# Mutations at the interface of a nanobody with HigB

Target, the mRNA interferase HigB from Pseudomonadota: MHLISNKALLDFSARQPAARIPLQTWRKAIETRSFVNYADIKNVFNATDRVGDYYIFGIGGNKYRVITWINFIQQKVYVRHVFTHQEYNKWKP

Starting binder, a nanobody (VHH): QLQLQESGPGLVKPSETLSLTCTVSGGSVSNRLAAWGWIRQPPGKGLEWIGHIFVGESPDYNPSLENRVTISVDTSKNQFSLKLSSVTAADTAVYYCARFRSGTPEDIGFSVRGQGTLVTVSS

A model of the two together, with the target as the first chain:
């Protein structure tokens, strides 16, 4: 799928350096695959939740959350937020 | 509560442009996290996704319509719009504006939808 955008991951990694490698690993995994639905995502990323309008990926064990909006027809993944676990617990979708 | 209301002409002549506006109330169209867009249902058929847009980003369109469709946002009026050019009788449908959930519009695809407006293409 096409990730929109890696800039959001790099900006977060600038303030959270330990996130860089797991986020870039996740980006490469997204960009080398096609997914057709939520079940297909969960087969590869089993720590993915569906909450409100979003798919939420757990990254680095439970340390980071990537809030995404996904168009399966266009094969696009939009990064809406990148959070630490603590930031995510305060977020209201 | 967030509410969406379609407005525009119910009758459009063939070869002309179908133009609809969606007015957002109880929330802001300027929410950059929201995907705003359009679906339609031709008589006796299923829902068809037309396209969506995030504010400040390029829109995504259904490949079957992309050469005839424009979706835009007017943040000053809290509205977004649909233009579909060069219409034929095949474009007769009930048109809905929506805020889309992640996924495909045909499955579970919207969190809020308007009541719909019938647009008939006829000479």
């Amino acid at each position: 799928m096409h990730l929109i955008s890696n800039k959001a991951l790099l900006d977060f990694s600038a303030r959270q350096p330990a996130a860089r490698i797991p986020l870039q690993t996740w980006r490469k995994a997204i960009e080398t695959r096609s997914f057709v639905n939520y079940a297909d995502i969960k087969n590869v990323f089993n720590a993915t939740d569906r909450v409100g309008d979003y798919y939420i990926f757990g990254i680095g064990g439970n340390k980071y959350r990537v809030i995404t909006w996904i168009n399966f027809i266009q094969q696009k993944v939009y990064v809406r937020h990148v959070f630490t676990h603590q930031e995510y617990n305060k977020w209201k979708p | 509560q967030l509410q969406l209301q379609e407005s525009g002409p119910g009758l459009v002549k063939p070869s002309e442009t179908l133009s609809l506006t969606c007015t957002v109330s109880g929330g802001s169209v300027s929410n950059r996290l929201a995907a705003w867009g359009w679906i339609r249902q031709p008589p006796g058929k299923g829902l068809e996704w037309i396209g969506h847009i995030f504010v400040g980003e390029s829109p995504d369109y259904n490949p079957s319509l992309e050469n005839r469709v424009t979706i835009s946002v007017d943040t000053s009026k809290n509205q977004f719009s649909l233009k579909l050019s060069s219409v034929t009788a095949a474009d007769t449908a009930v048109y809905y504006c929506a805020r889309f959930r992640s996924g495909t519009p045909e499955d579970i695809g919207f969190s809020v939808r308007g009541q719909g407006t019938l647009v008939t293409v006829s000479s």

The site lies mainly on HigB's strands, where Trp69 and Tyr78 offer aromatic surface and Asp53, Lys76 and Arg80 offer charges. The binder's CDR1 meets target Tyr54, Arg80 and His81, CDR2 covers target Trp69 and Tyr78, and CDR3 runs past target Asp53 and Ile70.

Numbering is sequential along each chain, and mutated residues are always the binder's. Each step is compared with the baseline, the best design so far. All structures and outcomes here are computed rather than measured.

## Step 1: Arg99→Met

Arg99→Met in CDR3 gives a predicted gain and becomes the baseline. Arginine forms a salt bridge with target Asp53, whereas methionine has no stable partner. Binder Leu33 gains packing against target Tyr54, and binder Ser102 trades backbone hydrogen bonds to target Arg50 and Asp53 for packing against the latter. These mixed changes do not clearly explain the gain.

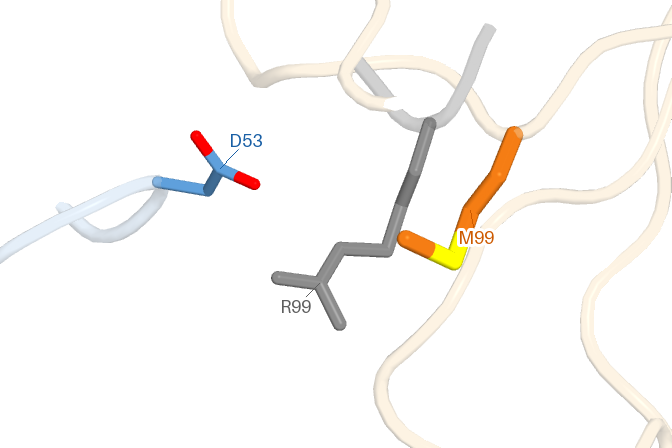
Arg99→Met near target Asp53, with the old side chain gray, the new one orange and the target blue. Each close-up shows one of several predicted models, with close polar atoms joined by dashes; some don't hold up in repeat predictions, and the text doesn't count them.

## Step 2: Phe100→Leu + Thr104→Asp

Phe100→Leu + Thr104→Asp brings a large predicted gain, and both mutations carry forward. Phe100 rests against target Trp69, while Leu100 engages it through a backbone hydrogen bond. Position 104 leaves target Ile73 to contact target Asn37 and hydrogen-bond to the backbone of target Tyr38. A carboxylate accepts hydrogen bonds well, which may help, but neither mutation can be credited alone.

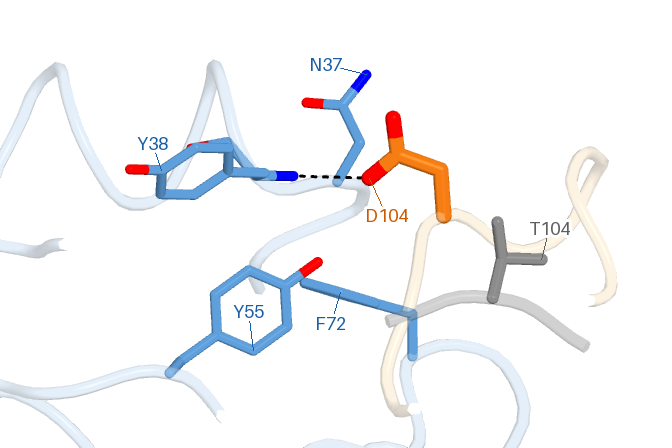
Thr104→Asp with target Asn37, Tyr38 and Phe72, the old binder laid onto the new pose.

## Step 3: Phe54→Tyr + Ser102→Thr

Phe54→Tyr + Ser102→Thr causes a large predicted loss, with no reliable placement of the binder. In the baseline, Phe54 lies against target Trp69, Tyr78 and Arg80, and Ser102 hydrogen-bonds to target Arg50, Asp53 and Ile70. Either site may lack room for the added hydroxyl or methyl group.

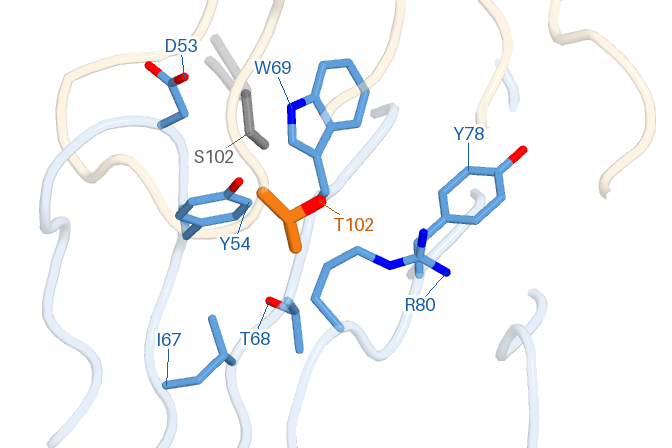
Ser102→Thr laid onto the earlier pose, with target Asp53, Tyr54 and Trp69.

## Step 4: Glu57→Asp

Glu57→Asp in CDR2 produces a large predicted loss. Both acids touch target Tyr78 and form a salt bridge with target Arg80, so the contacts do not explain the result. Aspartate is one methylene shorter and may reach these partners with poorer geometry.

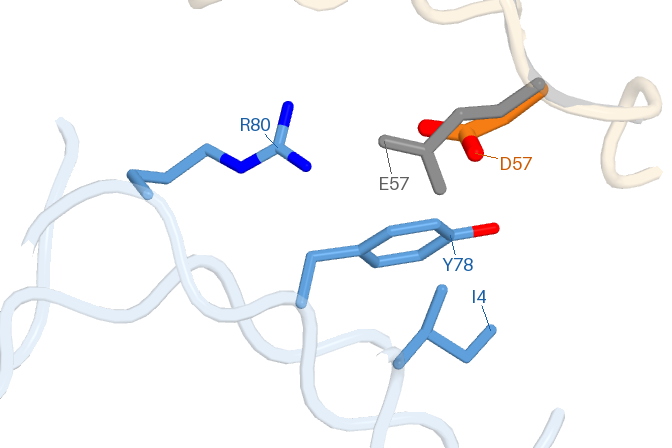
Glu57→Asp beside target Ile4, Tyr78 and Arg80.

## Step 5: Arg101→Ser + Gly103→Thr + Pro105→Met

Arg101→Ser + Gly103→Thr + Pro105→Met gives a large predicted loss and leaves the complex uncertain. Baseline Arg101 pairs with target Asp53, despite the nearby positive charge of target Arg50. Gly103 only grazes the surface, and Pro105 sits against target Phe72 and Ile73. Removing the salt bridge while changing the loop's flexibility may unsettle CDR3.

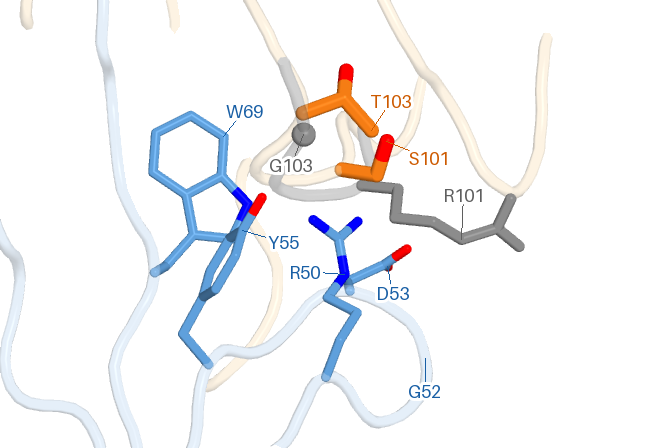
Arg101→Ser and Gly103→Thr with target Arg50, Asp53, Tyr55 and Trp69.

## Step 6: Asn31→Asp + Arg32→Glu + Gly103→Pro

With Asn31→Asp + Arg32→Glu + Gly103→Pro, the predicted loss is large and no dependable pose emerges. Asn31 has no lasting target contact, and Arg32 bonds through its backbone to target Arg80. The more negative CDR1 could be responsible, as could a proline that restricts the CDR3 backbone.

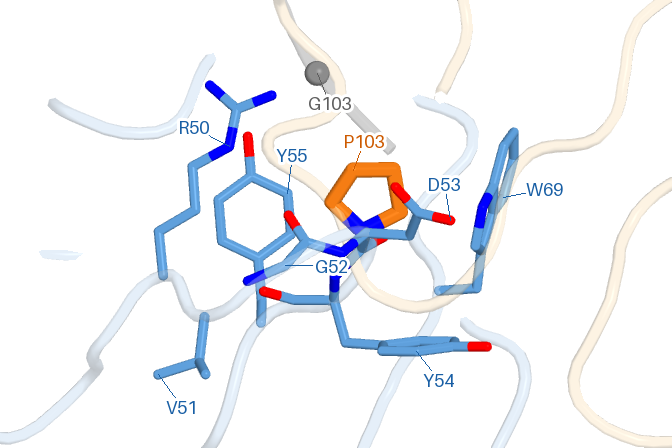
Gly103→Pro laid onto the earlier pose, with target Arg50, Asp53, Tyr55 and Trp69.

## Step 7: Arg32→Tyr

Arg32→Tyr results in a large predicted loss. Tyrosine keeps the backbone hydrogen bond to target Arg80 and adds both packing and a hydrogen bond with target His81. These contacts do not account for the loss, and they show that a fuller interface need not be predicted to bind better.

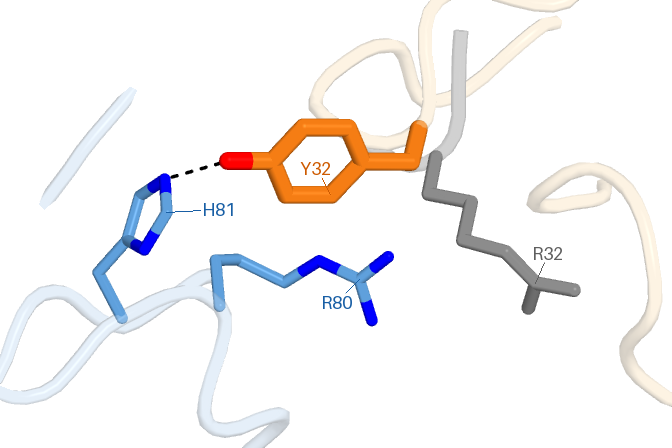
Arg32→Tyr next to target Arg80 and His81.

## Step 8: Leu33→Ile + Pro105→Ala

Leu33→Ile + Pro105→Ala leads to a large predicted loss. Ile33 retains leucine's contacts with target Tyr54, Arg80 and His81 and adds packing against that tyrosine. Ala105 merely brushes target Phe72 and Ile73, where proline sits snugly. Reduced hydrophobic contact is a plausible cause, although this pair does not separate the two mutations.

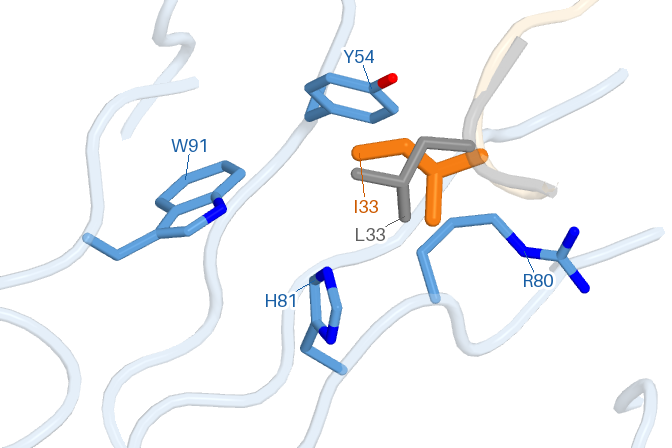
Leu33→Ile among target Tyr54, Arg80, His81 and Trp91.

## Step 9: Leu100→Ile + Gly103→Pro + Asp104→Thr

Leu100→Ile + Gly103→Pro + Asp104→Thr incurs a large predicted loss, and the binder cannot be placed with confidence. The baseline bonds from Leu100 to target Trp69 and from Asp104 to target Tyr38 are both at stake. Pro103 also appears in step 6, suggesting that it suits the loop poorly, but neither step isolates it.

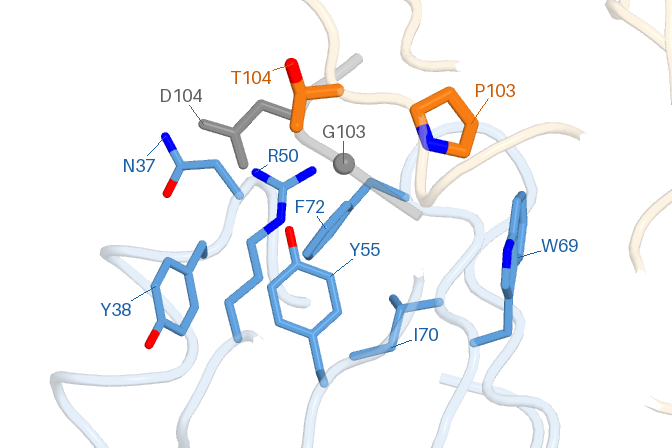
Gly103→Pro and Asp104→Thr laid onto the earlier pose, with target Asn37, Tyr38, Ile70 and Phe72.

## Step 10: Pro105→Ala

Pro105→Ala alone yields a large predicted loss. Alanine still meets target Ile73 but gives up target Phe72, and binder Asp60 loses its packing against target Tyr78. On this baseline, the proline ring probably supplies useful nonpolar surface or loop stiffness. This mutation could account for step 8, leaving the effect of Ile33 unresolved.

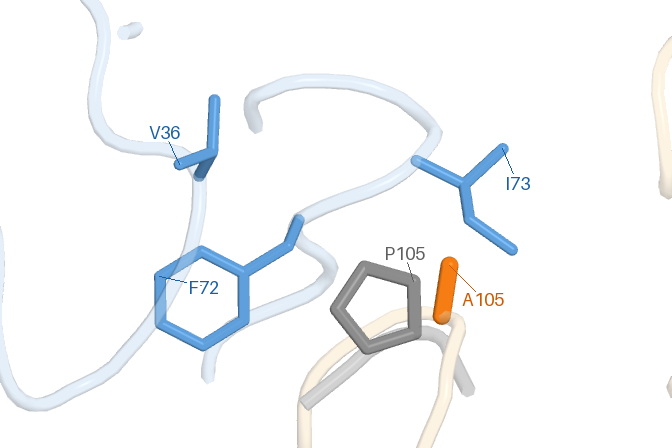
Pro105→Ala near target Val36, Phe72 and Ile73.

## Step 11: Met99→Arg + Gly103→Phe + Pro105→Ala

Met99→Arg + Gly103→Phe + Pro105→Ala delivers a predicted gain, and all three mutations enter the baseline. Arg99 restores the salt bridge to target Asp53 and hydrogen-bonds to target Tyr54. Where glycine makes only glancing contact, Phe103 lies against target Trp69, Asn71 and Ile73 and pairs its backbone with those of target Ile70 and Phe72. Ala105 just skims target Ile73.

Arginine at 99 and alanine at 105 each fare worse in earlier single comparisons. Phe103 is therefore a plausible source of the gain, but the three may depend on one another.

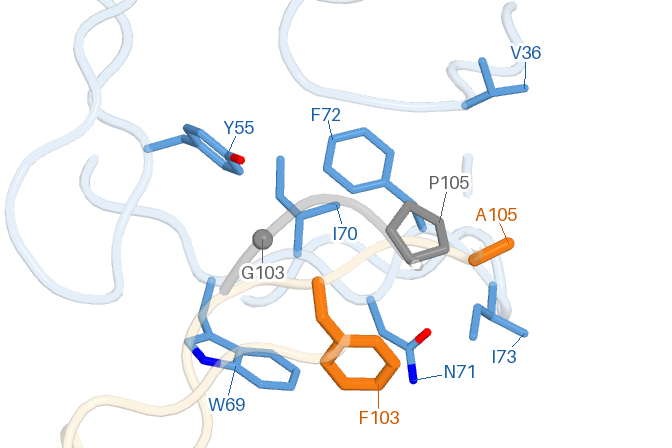
Gly103→Phe and Pro105→Ala with target Trp69, Ile70, Asn71, Phe72 and Ile73.

## Step 12: Tyr61→Ala

Tyr61→Ala leaves predicted binding essentially unchanged and is not carried forward. Tyrosine makes only marginal contact with target Gln74. Alanine hydrogen-bonds to that residue through its backbone, while binder Pro63 loses contact with it. The ring at 61 appears dispensable.

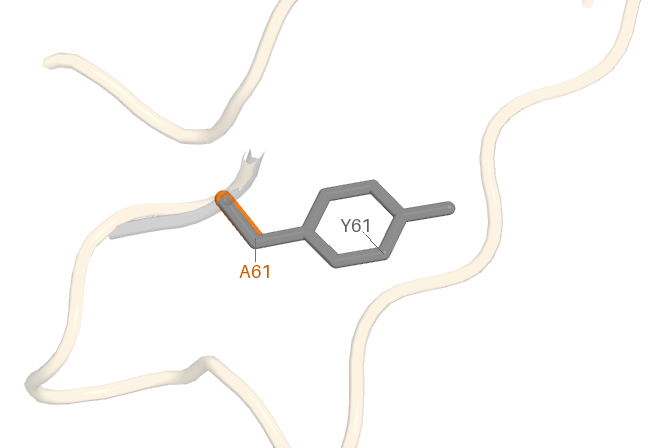
Tyr61→Ala, with no target residue close enough to be drawn.

## Step 13: Leu33→Thr + Phe103→Tyr + Asp104→Leu

For Leu33→Thr + Phe103→Tyr + Asp104→Leu, the outcome is a large predicted loss. Thr33 swaps packing against target His81 for a hydrogen bond, and Leu104 keeps aspartate's contacts with target Asn37 and Phe72. Tyr103 holds on to target Trp69 and Ile70 but loses target Asn71, Ile73 and the backbone bond to target Phe72. That reduced engagement may matter, though the other mutations could contribute.

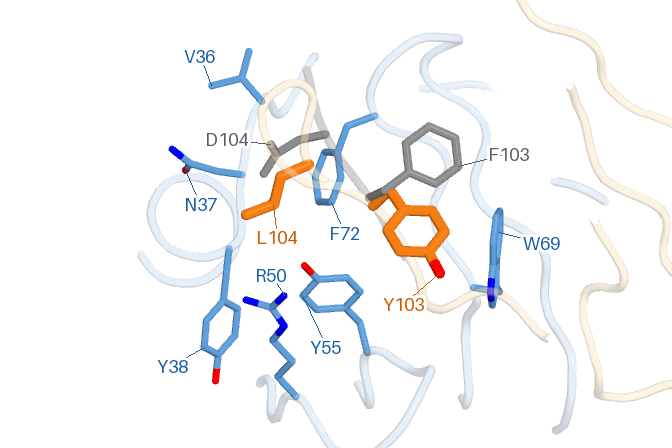
Phe103→Tyr and Asp104→Leu with target Asn37, Tyr55, Trp69 and Phe72.

## Step 14: Leu100→Asp + Phe103→Ser

Leu100→Asp + Phe103→Ser shows a large predicted loss, without a trustworthy model of the complex. Both original residues engage target Trp69, Leu100 through its backbone and Phe103 by packing. Small polar replacements probably suit this aromatic surface poorly.

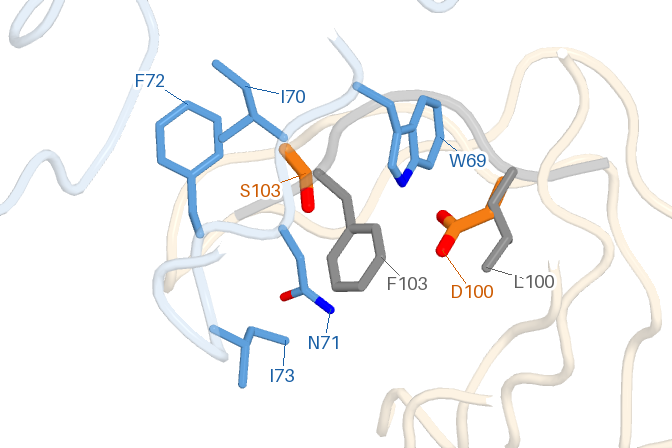
Leu100→Asp and Phe103→Ser with target Trp69 through Ile73.

## Step 15: Phe54→Asn + Asp60→Phe + Ser102→Asn

Phe54→Asn + Asp60→Phe + Ser102→Asn gives a large predicted loss, and the binding orientation is unresolved. The mutations remove the ring that covers target Trp69, Tyr78 and Arg80, along with the acid that bonds to target Lys76 and Tyr78. They also enlarge the residue between target Asp53 and Ile70. Any of these changes could be costly.

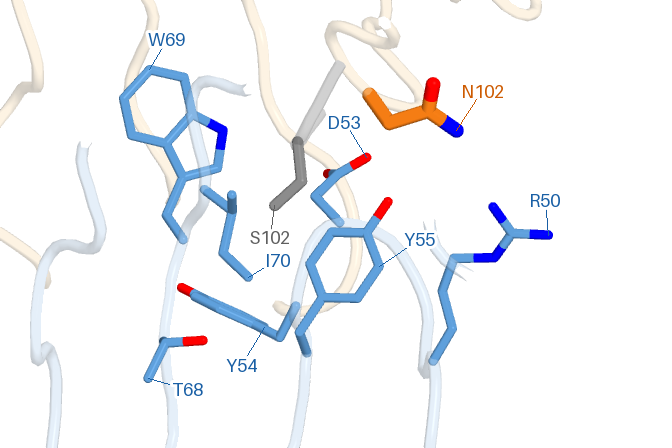
Ser102→Asn with target Asp53, Tyr55, Trp69 and Ile70.

## Step 16: Phe103→Thr

Phe103→Thr on its own causes a large predicted loss. Threonine still hydrogen-bonds to the backbones of target Ile70 and Phe72, but the packing against target Trp69, Asn71 and Ile73 disappears. Binder Asp104 also loses contact with target Phe72. This single mutation suggests that hydrogen bonds cannot substitute for the phenyl ring's packing.

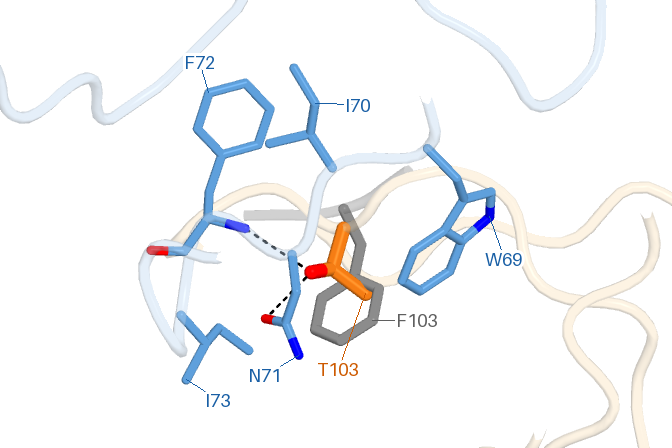
Phe103→Thr alongside target Trp69 through Ile73.

## The resulting design

The overall best design comes from step 11. It carries Phe100→Leu + Gly103→Phe + Thr104→Asp + Pro105→Ala, with position 99 back to arginine. It shows a large predicted gain over the start, and its interface is modelled with confidence.

Final sequence: QLQLQESGPGLVKPSETLSLTCTVSGGSVSNRLAAWGWIRQPPGKGLEWIGHIFVGESPDYNPSLENRVTISVDTSKNQFSLKLSSVTAADTAVYYCARLRSFDAEDIGFSVRGQGTLVTVSS

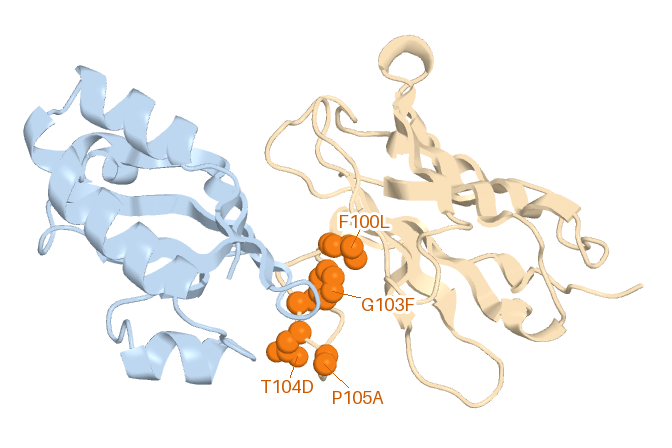
The final complex, with HigB pale blue, the binder pale orange and side chains that differ from the start as orange spheres.

## What HigB wants from a binder

The predictions favor aromatic packing around target Trp69, supplied by binder Phe54 and Phe103, with the most direct evidence for Phe103. They also favor a CDR3 that hydrogen-bonds to the target backbone, using a small Ser102 at target Asp53 and Ile70 and the main chain of Phe103 at target Ile70 and Phe72. Binder Leu100 and Asp104 are supported as a pair.

Around this core, the best model sets hydrophobic binder Leu33 against target Arg80 and His81, and pairs binder Glu57, Asp60 and Arg99 with target Arg80, Lys76 and Asp53, respectively. The longer acid is preferred at 57, whereas the salt bridge at 99 and the ring at 61 appear optional.

In the binder, the predictions disfavor Tyr32, Asp57 and Thr103, as well as Ala105 in the loop bearing Met99 and Gly103. Combinations that replace Phe54 and enlarge Ser102, or that put proline, serine or tyrosine at 103, also fare poorly, although their individual effects remain unknown.